Client: The target is a YqcC-like domain-containing protein from Gammaproteobacteria: MRDSAALAAALQELEGELRQWGLWSLEPPSAAQLASEAPFCADTLAFEQWLQWVFIPQVNQLLATGASLPGPCALRPMGEQAFVHLGRRQTGLLAVLARIDRHASTLVD

The starting binder is a nanobody, numbered sequentially along its chain: QLQLVESGGGLVQAGGSMRLSCAASRNISNYLVGWHRQAPGKQRELVAKIYRTSTDYADSVKGRFTISRDNTKNTVYLQMNSLKVEDTAVYYCAAKDLVWRRRYWGQGTQVTVSS

The two are predicted to dock like this:
Amino acid sequence: MRDSAALAAALQELEGELRQWGLWSLEPPSAAQLASEAPFCADTLAFEQWLQWVFIPQVNQLLATGASLPGPCALRPMGEQAFVHLGRRQTGLLAVLARIDRHASTLVD
Amino acid sequence: QLQLVESGGGLVQAGGSMRLSCAASRNISNYLVGWHRQAPGKQRELVAKIYRTSTDYADSVKGRFTISRDNTKNTVYLQMNSLKVEDTAVYYCAAKDLVWRRRYWGQGTQVTVSS
């Protein structure tokens, strides 16, 4: 249960990082974009859109119910590709993604 | 595990209406939820899907069917109007998590439209 609180806090930190760098959007993606068969909806969404509109809400919802996670996360490697354009500013984002990956791994059933 | 239970099916005359319900064992407000159907001898097909406030429908049911949700009851509905004999099928509720891409299915509910 300590790990679930740490994961929730890391998700809040992720939102903060995304907002700080102008990566938090106001308009949600369409249902068609979200129904993508590609991992991370990579063919229809930017990675930060997937984090904001898919990952954060779904994980927060699971944590609120006390449910275990269906599997591990691999956010840090995806972030390394997606945020290369930020240069050294990506350091905080990648650190948060790594912490999320770590905490999530302890919550997989 | 996430469990889905469909209800509301049965026998109805052509031109009639029917409302299906899909009750989830926990909050599915952040899942992509859909209704699928499978007629005898045919492949299962998507009928309608909903994510948050966004909806989409198969061409064969546009204007006749409406998908909706009540997140306070963890329930998704399919309102079926102007039913046709070709709408006869087993209707399945499905929820897909978009992070790990796992799909959960109900056991289905039979809808039979008689002429």

How does it sit?

Consultant: All structures and outcomes here are inferred from computed predictions, not measured. In the binder's CDR3, L98 meets target L34 and V54, V99 lies against target W50, V54, F55 and Q58, and W100 covers target L62 and L69 to G71. Binder K96 and R101 form salt bridges with target E37. CDR1 gathers around target Q61, while CDR2 reaches target A31, L34 and W53. This design is our reference until a mutant betters it.

Client: Briefly: L98→P and predicted binding?

Consultant: Impairs it severely. Besides its nonpolar contacts, binder L98 makes a backbone hydrogen bond to target Q58. The mutant has no reliable placement. Proline lacks an amide hydrogen and restricts the backbone, so it may distort the loop.

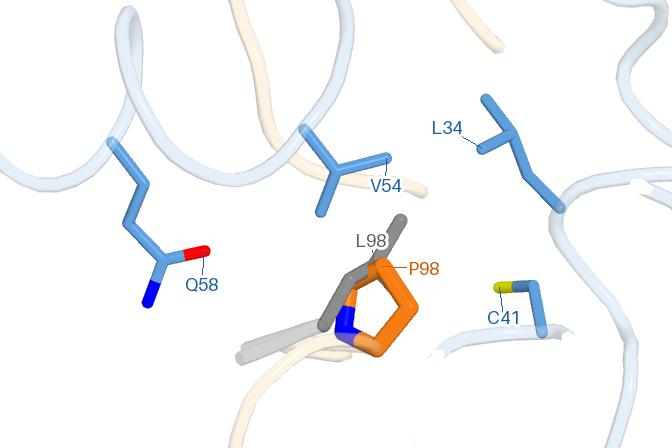
Binder L98→P, with the old side chain gray, the new one orange, and target L34, C41, V54 and Q58 blue. These views use one predicted model apiece and draw its polar contacts as dashes; the description keeps to bonds found in a majority of the models.

Client: Is modelled complex formation favoured or disfavoured by D97→T?

Consultant: Strongly disfavoured. Binder D97 hydrogen-bonds to target Q58, and with threonine no convincing complex emerges. A neutral, branched side chain may fail to reproduce that bond or support the loop's shape.

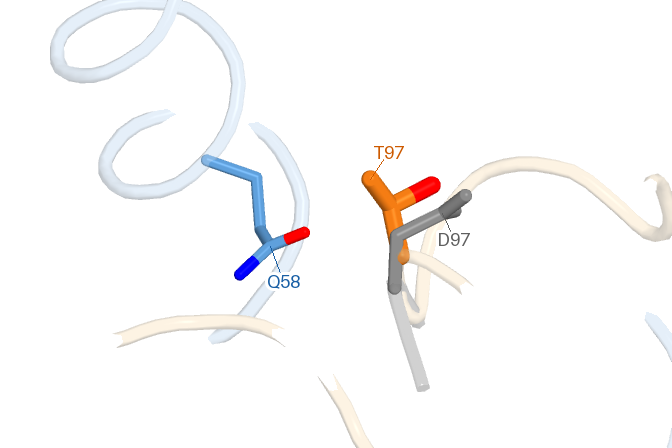
Binder D97→T beside target Q58.

Client: Does V99→L weaken or strengthen predicted binding?

Consultant: Weakens it greatly. Binder V99 nestles among target W50, V54, F55 and Q58, whereas the mutant cannot be placed with confidence. Leucine is also hydrophobic, but longer and differently branched, which suggests that shape matters here.

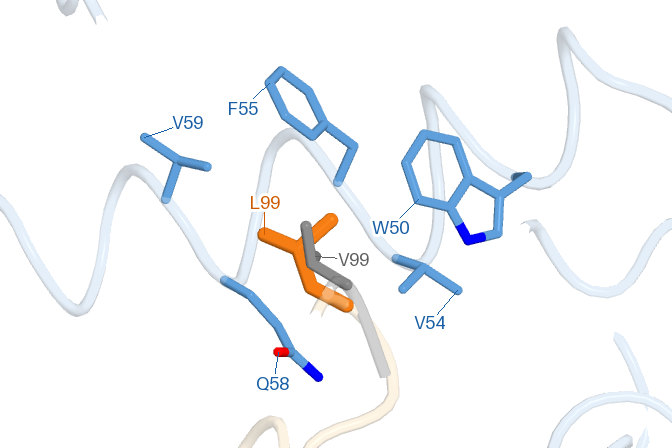
Binder V99→L among target W50, V54, F55, Q58 and V59.

Client: S54→D and expected binding?

Consultant: Improves it, so this mutant becomes the reference. Aspartate keeps serine's contact with target A31 and the hydrogen bond to its backbone, and also reaches target S30. That wider contact may explain the gain, although binder L98 loses its bond to target Q58.

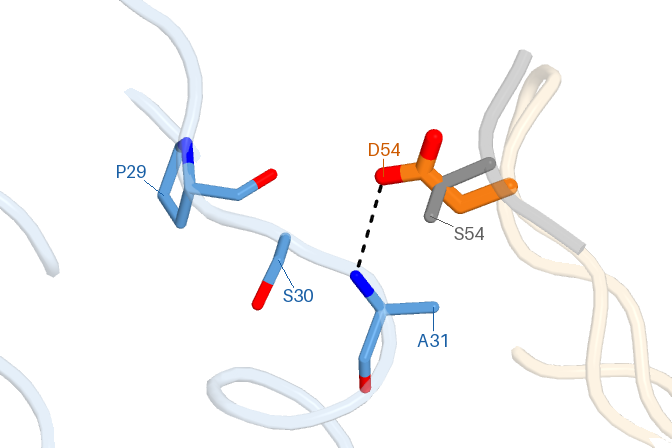
Binder S54→D near target P29, S30 and A31.

Client: Do the predictions favour or disfavour the complex with N27→F?

Consultant: They disfavour it. Binder N27 both touches and hydrogen-bonds to target Q61. Phenylalanine touches target Q61 and T65 but cannot make that bond, and the extra surface apparently does not compensate.

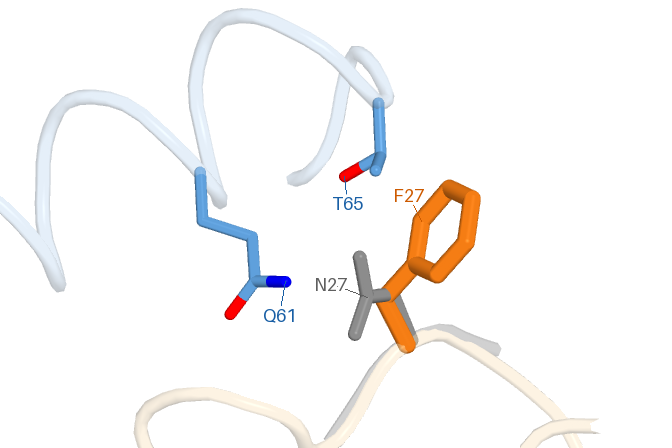
Binder N27→F beside target Q61 and T65.

Client: Is N30→Y expected to weaken or strengthen binding?

Consultant: To weaken it. Binder N30 lies against target P57 and Q61, hydrogen-bonding to the P57 backbone. Tyrosine keeps both neighbours and adds target Q58, but loses the bond. Again, a well-placed amide seems worth more than a ring.

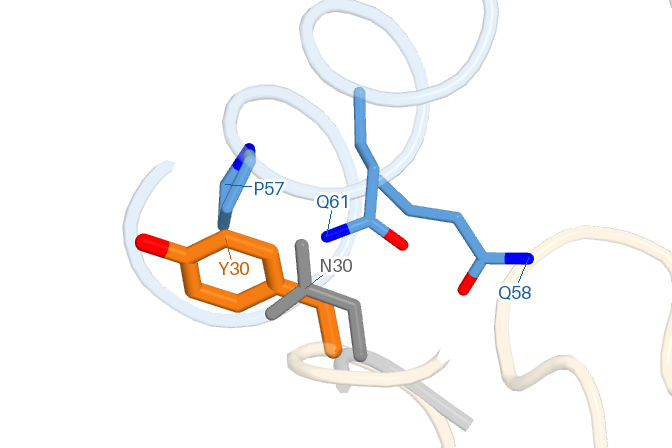
Binder N30→Y with target P57, Q58 and Q61.

Client: In short, R102→T and modelled binding?

Consultant: Essentially no effect, so the reference keeps arginine. Binder R102 rests on target P70 and hydrogen-bonds to its backbone, while threonine only grazes it. New contacts, from binder Y51 to target A35 and binder W100 to target C73, may offset the loss.

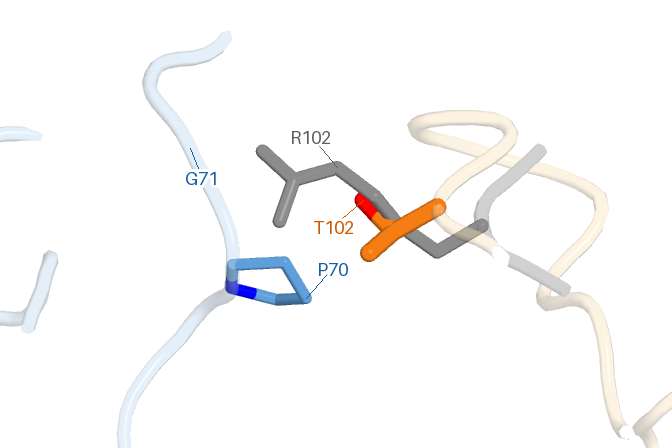
Binder R102→T near target P70 and G71.

Client: Is computed complex formation favoured or disfavoured by W100→E?

Consultant: Heavily disfavoured. Binder W100 spreads across target L62, L69, P70 and G71, with hydrogen bonds to the backbone of target G71 and P72. The mutant finds no dependable arrangement, plausibly because a charged group replaces a broad ring on a largely nonpolar patch.

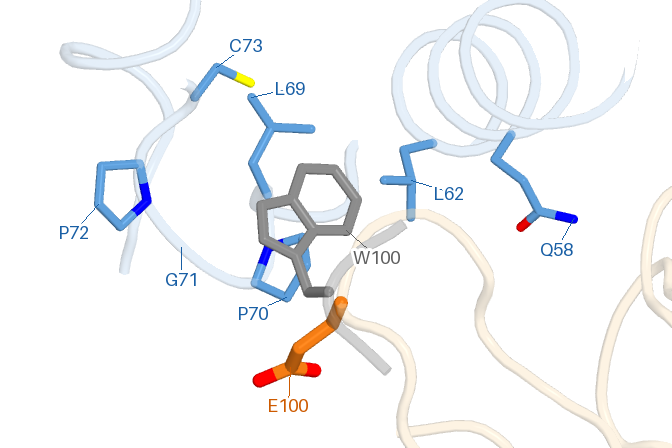
Binder W100→E with target Q58, L62 and L69 through C73.

Client: Does R101→G weaken or strengthen binding in the predictions?

Consultant: Weakens it. In this reference, binder R101 leans on target E37, forms a salt bridge with it and hydrogen-bonds to the backbone of target S36. Glycine holds no lasting contact. Binder L98 gains a backbone bond to target W50, apparently too little to replace the missing side chain.

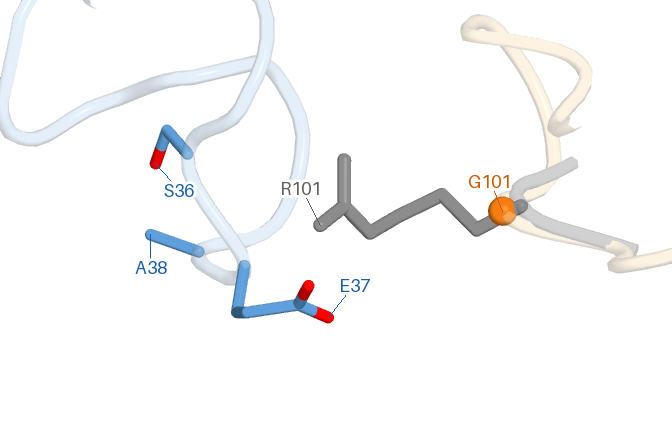
Binder R101→G beside target S36, E37 and A38.

Client: W100→F and predicted binding?

Consultant: Impairs it sharply. Tryptophan spans target L62 and the loop around target G71, but the phenylalanine mutant has no trustworthy fit. Together with the glutamate result, this suggests that the site needs tryptophan's larger surface, its ring NH, or both.

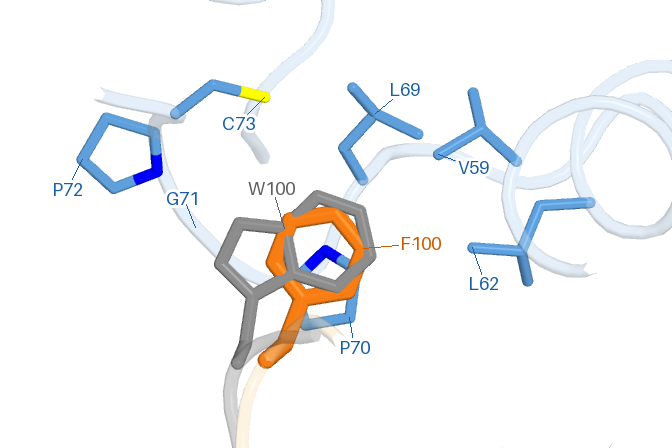
Binder W100→F with target V59, L62 and L69 through C73.

Client: Is the modelled complex favoured or disfavoured by D54→Y?

Consultant: Favoured, and this mutant is the new reference. Aspartate touches target S30 and A31 and bonds to the A31 backbone. Tyrosine instead lies across target A31, A32 and A35, whose small side chains plausibly offer a shelf for a ring. Binder Y51 also gains target A35, while target E37 gains a contact with binder L32 and a salt bridge with binder K49.

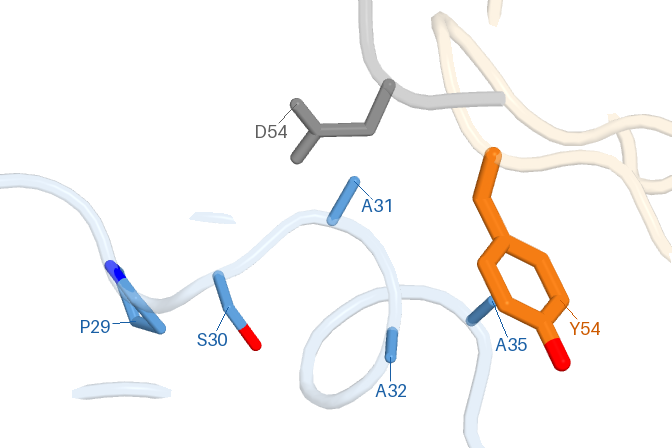
Binder D54→Y near target S30, A31, A32 and A35.

Client: Does R102→K weaken or strengthen expected binding?

Consultant: Neither; it's about steady, and the reference stands. Lysine retains arginine's contact with target P70 but not the hydrogen bond to its backbone. As with threonine, that bond looks dispensable.

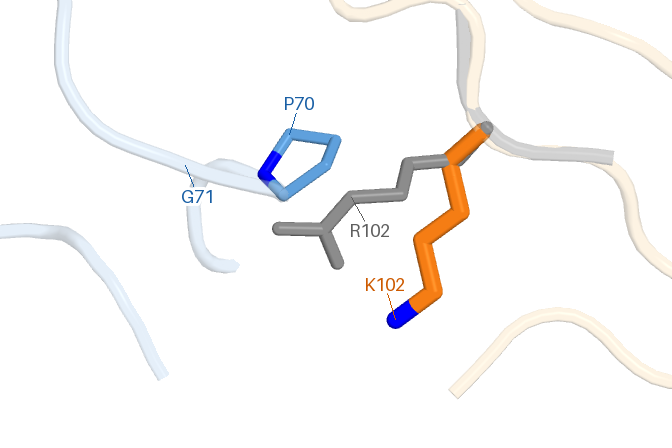
Binder R102→K beside target P70 and G71.

Client: Briefly: L98→P on this reference, and computed binding?

Consultant: Impairs it severely again. Binder L98 now only brushes target L34, A35, S36, W50 and V54, yet proline still leaves the complex without a credible arrangement. That points toward loop geometry more than lost side-chain contact.

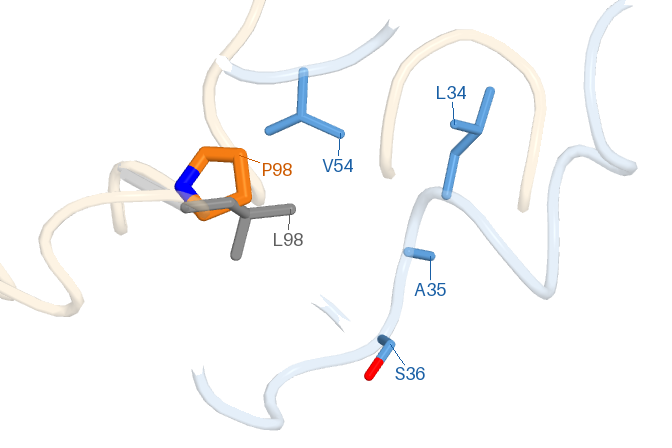
Binder L98→P, laid onto the earlier design's pose, with target L34, A35, S36 and V54.

Client: Is predicted complex formation favoured or disfavoured by Y51→W?

Consultant: Disfavoured. Binder Y51 contacts target L34 and A35, while tryptophan keeps only L34. Binder L32 also parts from target E37, and binder R52 loses its hydrogen bond to the backbone of target W53. The bigger ring may nudge its neighbours out of position.

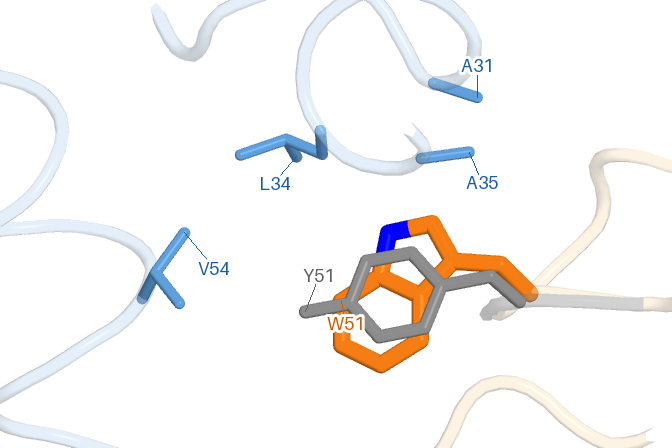
Binder Y51→W among target A31, L34, A35 and V54.

Client: Does N30→A weaken or strengthen modelled binding?

Consultant: Weakens it greatly. In this reference, binder N30 rests against target Q61 without the earlier backbone bond, and alanine touches target Q58 instead. That small shift does not explain so large a drop.

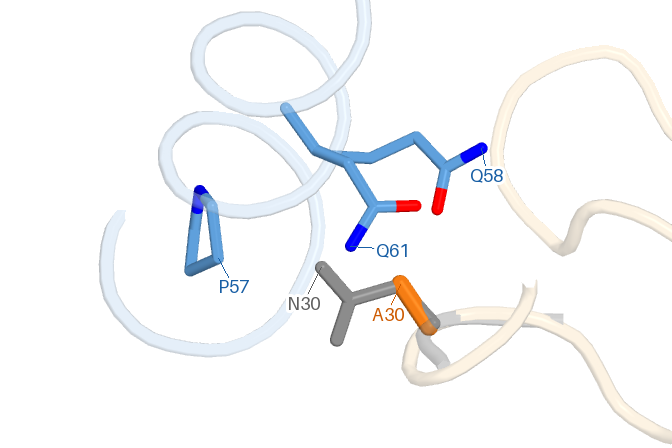
Binder N30→A near target P57, Q58 and Q61.

Client: Y54→W and expected binding?

Consultant: Impairs it. Tryptophan covers target A31, A32 and A35 just as tyrosine does, but target E37 loses its contact with binder L32 and its salt bridge with binder K49. The extra bulk may alter how the neighbouring binder surface sits.

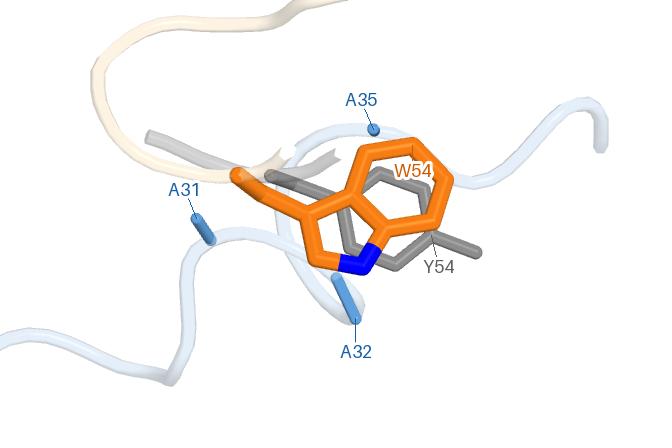
Binder Y54→W beside target A31, A32 and A35.

Client: Do the predictions favour or disfavour the complex with R101→F?

Consultant: They favour it, and the mutant becomes the reference. Before the swap, binder R101 touches target P39 and bonds to the backbone of target E37, without its former salt bridge. Phenylalanine lies against both residues, although binder R103 loses a salt bridge to target E37. Given the glycine result, covering this loop seems to matter more than carrying a charge.

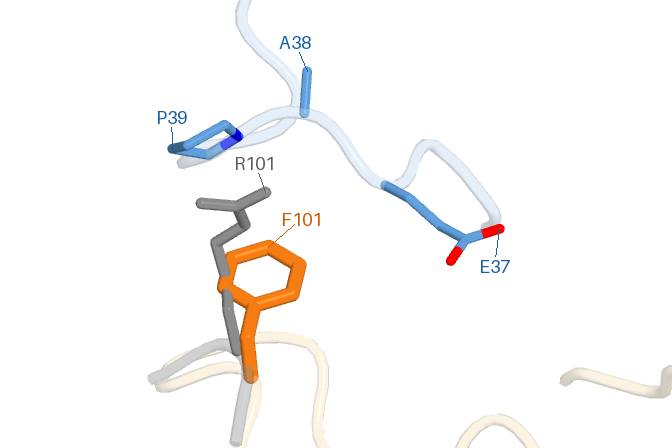
Binder R101→F with target E37, A38 and P39.

Client: Is Y31→I predicted to weaken or strengthen binding?

Consultant: To weaken it greatly. Binder Y31 only skims target Q58, Q61 and L62, and isoleucine skims Q58 alone. However, binder N30 loses its hydrogen bond to the backbone of target P57, which is present again in this reference. The tyrosine may help hold CDR1 in shape.

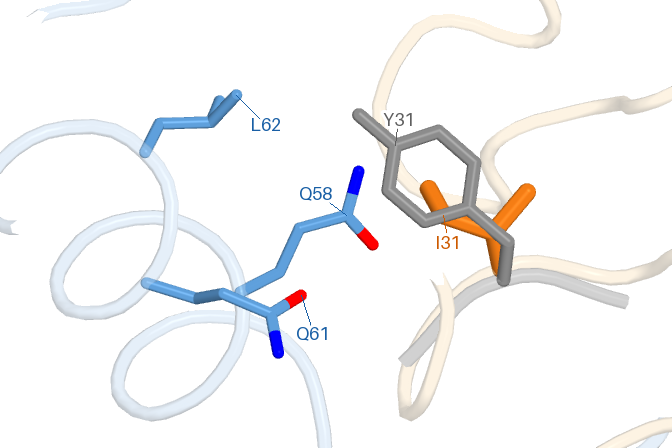
Binder Y31→I near target Q58, Q61 and L62.

Client: In short, N30→V and computed binding?

Consultant: Impairs it badly. Valine keeps asparagine's contact with target Q61 and adds target Q58, but its side chain cannot bond to the backbone of target P57. Since tyrosine and alanine also fall short, asparagine's compact, polar shape probably matters.

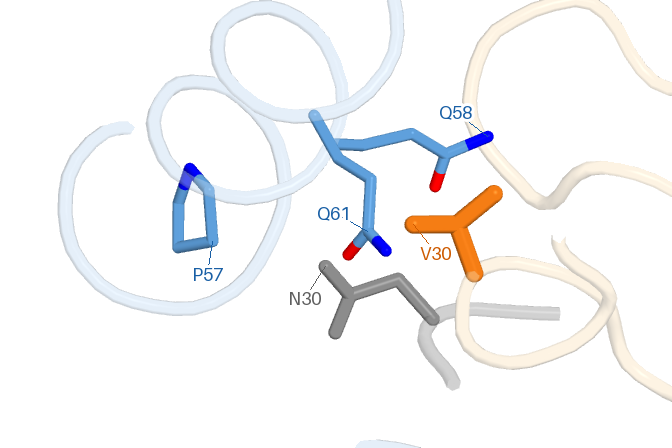
Binder N30→V beside target P57, Q58 and Q61.

Client: Which design comes out best overall?

Consultant: The one carrying S54→Y, reached by way of aspartate, and R101→F: QLQLVESGGGLVQAGGSMRLSCAASRNISNYLVGWHRQAPGKQRELVAKIYRTYTDYADSVKGRFTISRDNTKNTVYLQMNSLKVEDTAVYYCAAKDLVWFRRYWGQGTQVTVSS

Its predicted binding is far better than the starting design's, though confidence in the modelled interface is only moderate.

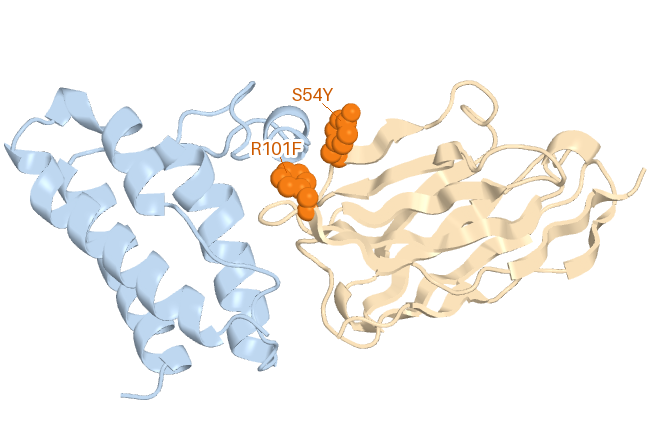
The whole final complex, with the target pale blue, the binder pale orange, and the changed binder side chains Y54 and F101 as orange spheres.

Client: What does this target want from a binder?

Consultant: The predictions favour a closely fitted CDR3: compact, nonpolar V99 against target W50 and F55, and broad W100 across target L62 and the L69 to P72 loop, with D97 and L98 retained beside them. In CDR1 they favour the small amides of binder N27 and N30, hydrogen-bonding to target Q61 and the P57 backbone, with binder Y31 alongside.

They also reward medium-sized aromatic rings: binder Y54 on the target's alanine patch, binder Y51 on target L34 and A35, and binder F101 over target E37 and P39. Binder position 102 is more forgiving, accepting lysine or threonine.

On the binder, they argue against proline at 98, threonine at 97, isoleucine at 31, glycine at 101, tryptophan at 51 or 54, glutamate at 100, and trading the CDR1 amides for greasier groups. Even the conservative-looking V99→L and W100→F carry a heavy predicted cost.